# A nanobody against a GIY-YIG domain-containing protein

The binder covers a surface made of a β-strand, parts of two helices and nearby loops on a GIY-YIG domain-containing protein from a Nitrospinota bacterium. All structures and binding effects described here come from computation rather than measurement.

Target sequence: MTDSGLYAIVLSLSRPKRVKVGKRGVSDFEKGTYIYIGSGRRNLSKRIARHKRSEKTFRWHIDYFRNHCRWVGALVYTDIVDECELAMRIEKAISGARHHKRFGASDCRCKGHLVFTGVTAEAAMRMIEYKI

Starting nanobody: QVQLVESGGGLVQAGGSLRLSCAASGFTGSPYQMAWYRQAPGKEREWVAAIFVLLGRTKYADSVKGRFTISRDNAKNTVYLQMNSLKPEDTAVYYCYVVRNDLYWGQGTQVTVSA

Numbering is sequential along each chain and follows no antibody scheme. The binder's CDR2 lies against the target's C-terminal helix (Met125 to Lys131), CDR1 reaches that helix and the strand (Trp71 to Tyr77), and CDR3 spans the strand and the helix bearing Ile48 and Lys52. Each design makes one change to the template, the best binder so far.

## L54P

Proline at CDR2 position 54 sharply decreases predicted affinity. Leu54 packs against the target's Met125 and Arg126, and its backbone hydrogen-bonds to Glu129. Proline is shorter and lacks an amide hydrogen, which may explain why no reliable complex emerges.

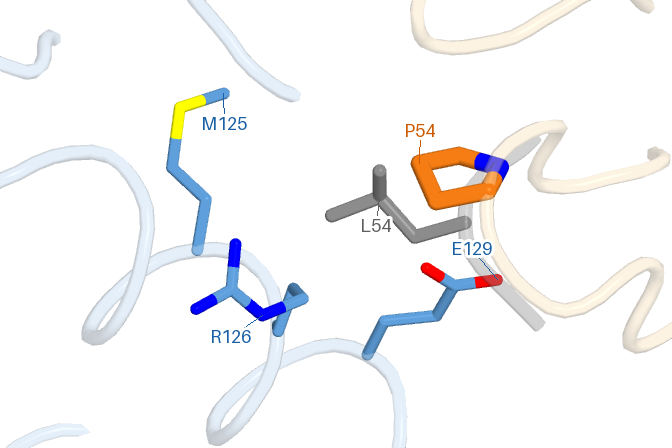
L54P beside the target's Met125, Arg126 and Glu129, with the old side chain gray, the new one orange and target residues blue. In every panel, a dashed line is a polar contact in that particular model; the description keeps to bonds found in a majority of the models.

## N101D

With N101D in CDR3, the nanobody is expected to be a stronger binder. Aspartate keeps asparagine's backbone hydrogen bond to the target's Trp71 and adds a salt bridge to Lys52, the likely source of the gain. The binder's Leu103 also picks up contact with the target's Val76. This design becomes the template.

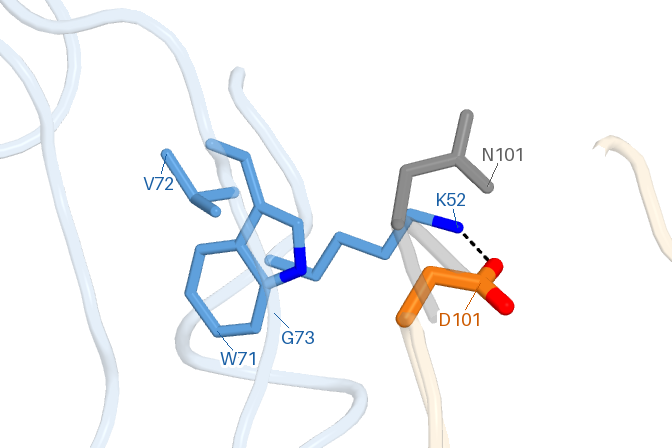
N101D with the target's Lys52, Trp71, Val72 and Gly73.

## L55N

L55N in CDR2 is expected to give a much weaker binder. Leu55 rests on the target's Glu129 and Tyr130, with a backbone hydrogen bond to Glu129. Polar asparagine probably covers this patch poorly, and its binding mode is left uncertain.

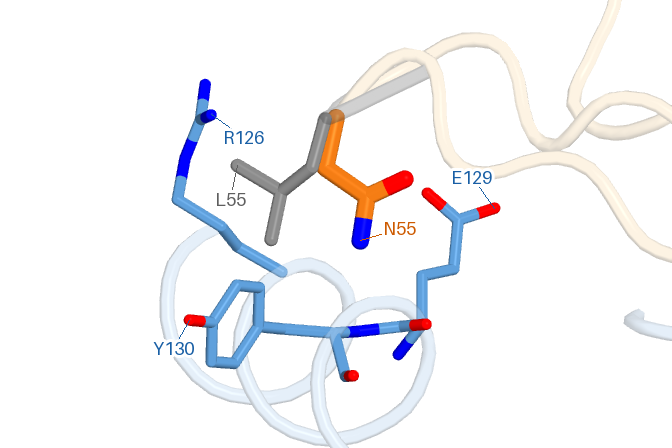
L55N near the target's Arg126, Glu129 and Tyr130.

## R57W

Predicted affinity decreases steeply when tryptophan replaces Arg57 in CDR2. Arginine hydrogen-bonds to the target's backbone at Glu129, Tyr130 and Ile132, where the helix ends, and packs on Ile132. A rigid indole presumably cannot reproduce this network, and the design has no dependable placement.

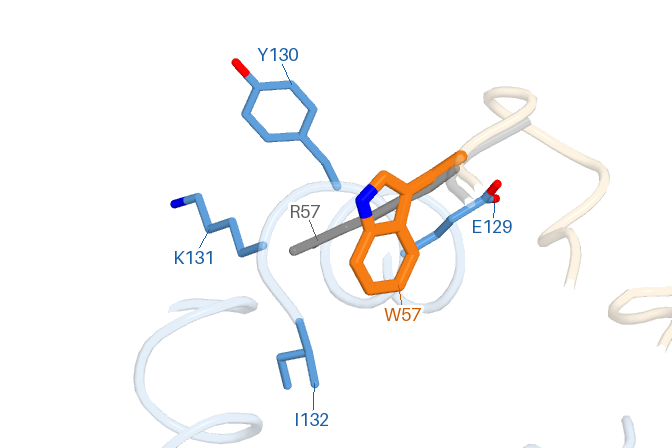
R57W alongside the target's Glu129, Tyr130, Lys131 and Ile132.

## L54N

Asparagine at position 54 is expected to make a far weaker binder. It cannot be placed with confidence where leucine meets the target's Met125 and Arg126. Since asparagine retains the backbone amide hydrogen, the loss suggests that the nonpolar side chain itself matters.

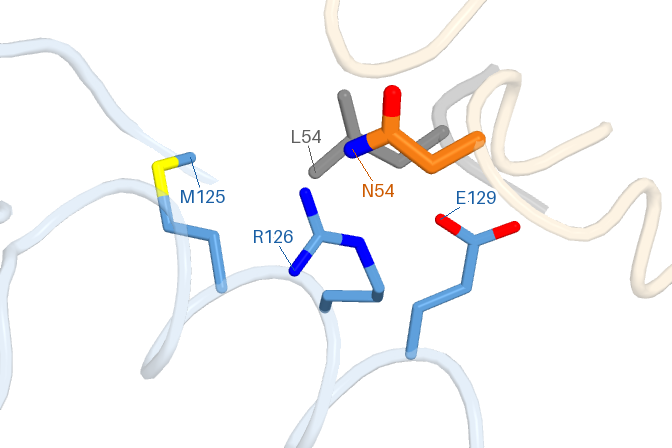
L54N with the target's Met125, Arg126 and Glu129.

## L55P

L55P greatly decreases predicted affinity. Proline cannot donate a backbone hydrogen bond to the target's Glu129 and may distort the loop that holds leucine against Tyr130. No convincing bound arrangement results.

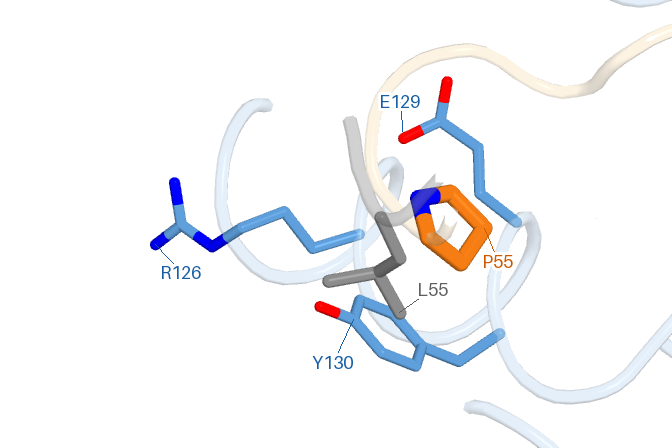
L55P beside the target's Arg126, Glu129 and Tyr130.

## F52I

The F52I design, changed in CDR2, is expected to be a much weaker binder. Phe52 lies across the target's Leu75, Tyr77 and Glu129, linking strand and helix. Isoleucine is also hydrophobic but gives no reliable complex, perhaps because it lacks the ring's breadth.

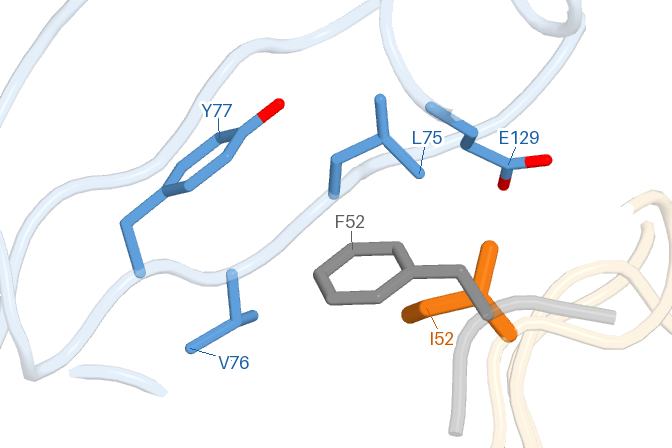
F52I among the target's Leu75, Val76, Tyr77 and Glu129.

## L55T

Threonine at position 55 decreases predicted affinity. It keeps leucine's contacts with the target's Glu129 and Tyr130, and the binder's Leu54 gains contacts with Arg126 and Glu129. However, the binder's Gly56 loses its backbone hydrogen bond to Glu129, suggesting that a smaller, more polar residue seats the loop less well.

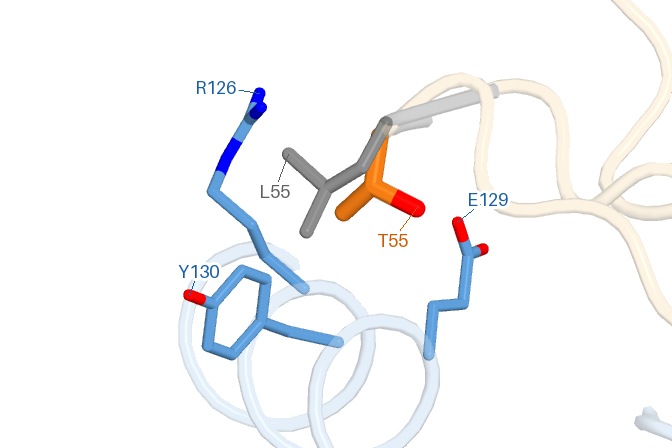
L55T with the target's Arg126, Glu129 and Tyr130.

## L54R

With arginine at position 54, predicted affinity decreases markedly. The change puts a positive charge where leucine touches the target's Met125 and the likewise positive Arg126. The modelled complex is too uncertain to confirm repulsion, but again a nonpolar residue seems preferred.

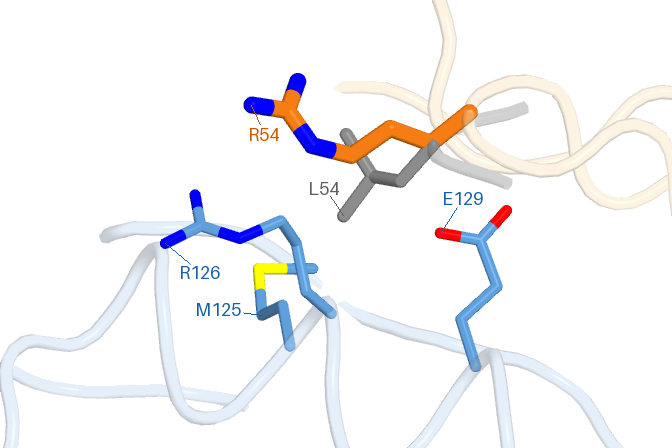
L54R near the target's Met125, Arg126 and Glu129.

## Q33V

Q33V in CDR1 yields what is expected to be a far weaker binder. Gln33 packs against the target's Val76 and hydrogen-bonds to its backbone. Valine has neither the reach nor the polar tip for that bond, a plausible reason why the design finds no clear position.

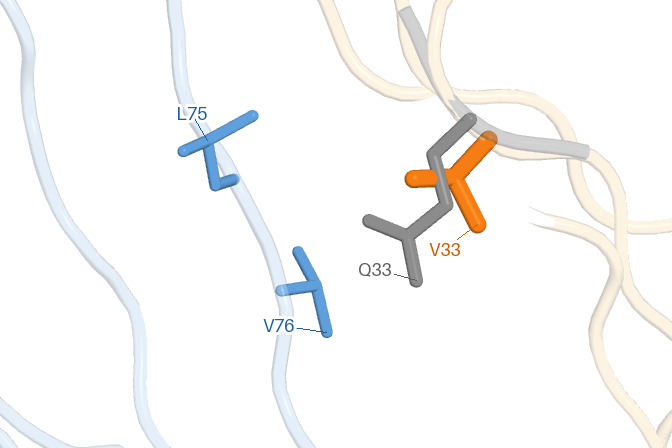
Q33V beside the target's Leu75 and Val76.

## Y32F

Predicted affinity is essentially unchanged by Y32F in CDR1. Both rings pack against the target's Met125, so the hydroxyl appears to contribute little here. The template keeps tyrosine.

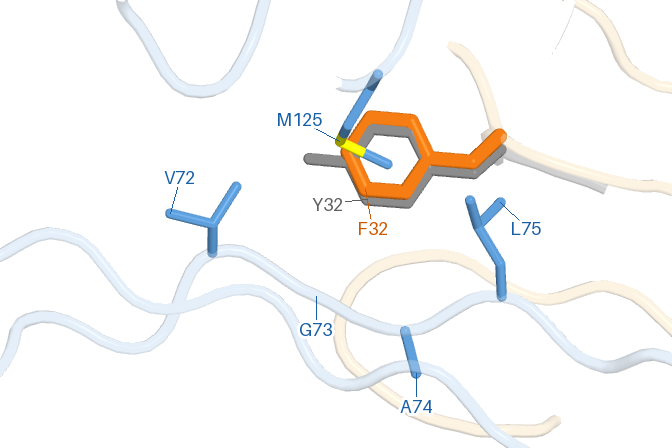
Y32F with the target's Val72, Gly73, Ala74, Leu75 and Met125.

## D102L

Leucine at CDR3 position 102 is expected to give a much stronger binder. Asp102 forms a salt bridge with the target's Lys52 in the starting design, but in the N101D template it only grazes Ser45, Ile48 and Ala49. Leucine settles against Ile48, Ala49 and Lys52, probably replacing an underused charge with useful hydrophobic burial.

Elsewhere, the binder's Gln33 gains contact with Leu75, and its framework residues Tyr37 and Arg45 reach Thr78 and the Thr2 backbone, respectively. Its Phe52 withdraws from Leu75 and Tyr77, and its Lys59 stops packing against Asp79. This design, carrying N101D and D102L, becomes the template.

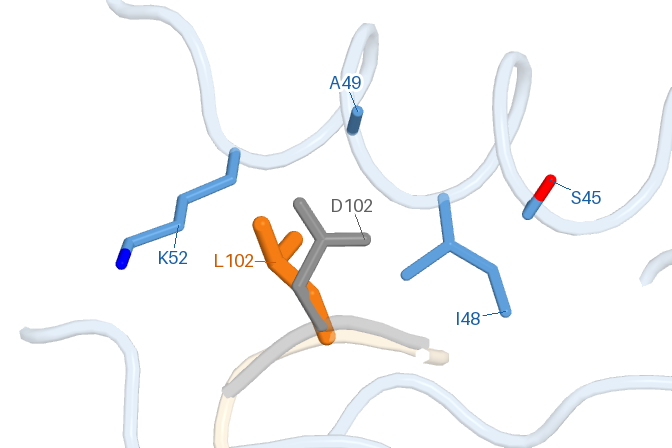
D102L with the target's Ser45, Ile48, Ala49 and Lys52.

## F52K

F52K is expected to produce a weaker binder. Lysine keeps the ring's remaining contact, with the target's Glu129, and adds a hydrogen bond to the Ile132 backbone. Yet the binder's Gln33 loses its packing on Val76, and the new Tyr37 and Arg45 contacts disappear. The ring may help orient the wider interface.

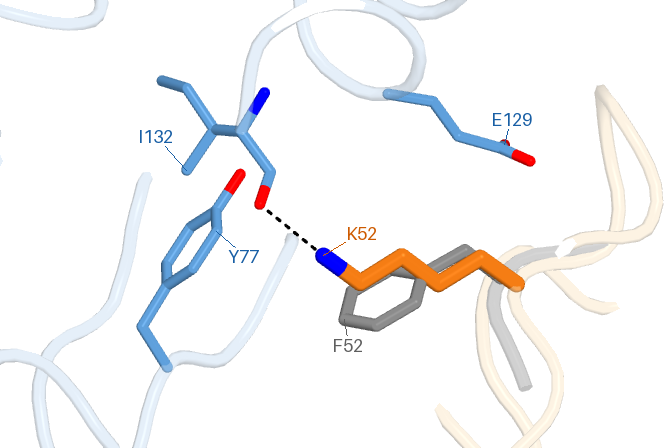
F52K near the target's Tyr77, Glu129 and Ile132.

## F52P

Proline at position 52 brings a large decrease in predicted affinity. It scarcely reaches the target's Glu129, which the binder's Gln33 now engages. The binder's Leu54 leaves Met125, and both Leu54 and Leu55 lose their backbone hydrogen bonds to Glu129, suggesting that CDR2 is displaced.

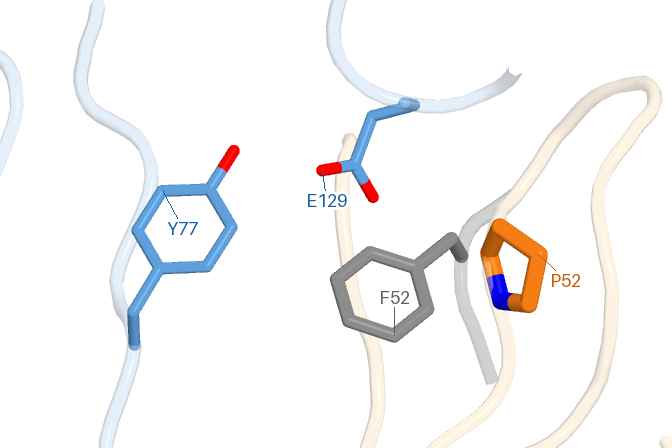
F52P beside the target's Tyr77 and Glu129.

## L54I

L54I leaves predicted affinity about the same. Isoleucine preserves the packing on the target's Met125 and Arg126 and the backbone hydrogen bond to Glu129. The backbone bond to Arg126 is lost, while the binder's Leu55 gains contact with that residue. A similarly sized hydrophobic side chain seems sufficient, and the template keeps leucine.

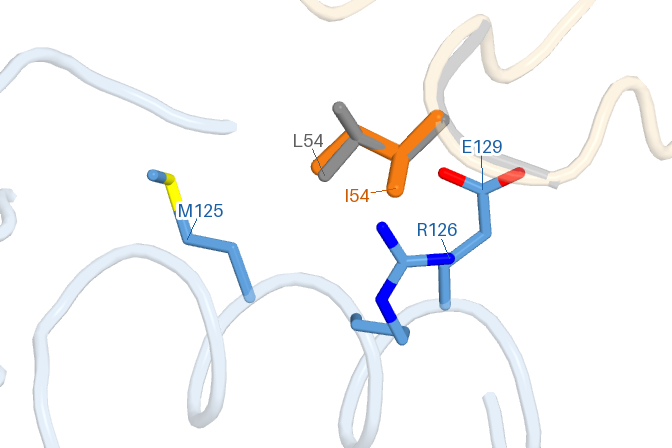
L54I with the target's Met125, Arg126 and Glu129.

## L55N with N101D and D102L

On the current template, L55N again decreases predicted affinity, though less severely than before. Asparagine touches the target's Glu129 and hydrogen-bonds to its backbone, but gives up leucine's contact with Tyr130. As with threonine, the binder's Leu54 gains contact with Glu129 while Gly56 loses its bond to it, again suggesting that leucine positions the loop better.

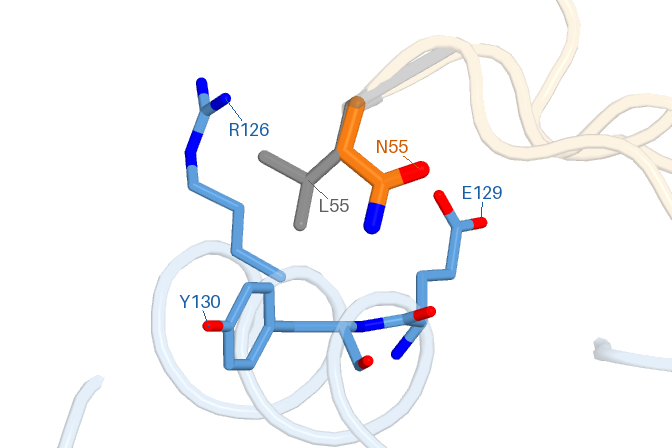
L55N beside the target's Arg126, Glu129 and Tyr130.

## The final design and what the target wants

The best design carries N101D and D102L. It has a confidently modelled interface and is expected to be a much stronger binder than the starting nanobody.

Final sequence: QVQLVESGGGLVQAGGSLRLSCAASGFTGSPYQMAWYRQAPGKEREWVAAIFVLLGRTKYADSVKGRFTISRDNAKNTVYLQMNSLKPEDTAVYYCYVVRDLLYWGQGTQVTVSA

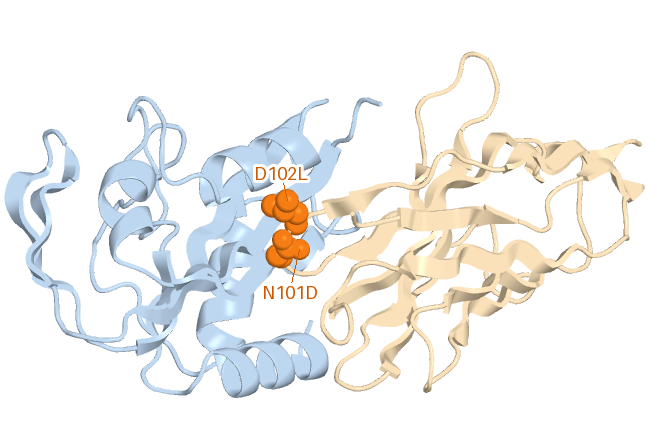
The final complex, with the target pale blue, the binder pale orange and side chains that differ from the start as orange spheres.

At the target's C-terminal helix, the predictions favor a CDR2 whose backbone at positions 54 to 56 hydrogen-bonds to Glu129. They support phenylalanine at binder position 52, leucine or isoleucine at 54, leucine at 55 and arginine at 57 to engage the helix end. In CDR1, either tyrosine or phenylalanine at 32 can cover the target's Met125, while glutamine at 33 reaches the Val76 backbone. In CDR3, they favor aspartate at 101 for the target's Lys52, paired with leucine at 102 for the nonpolar patch at Ile48 and Ala49.

The predictions argue against proline at binder positions 52, 54 and 55, polar or charged replacements for the CDR2 leucines, and loss of the ring at 52. They also disfavor exchanging Gln33 or Arg57 for hydrophobic residues that cannot maintain their hydrogen bonds to the target's backbone.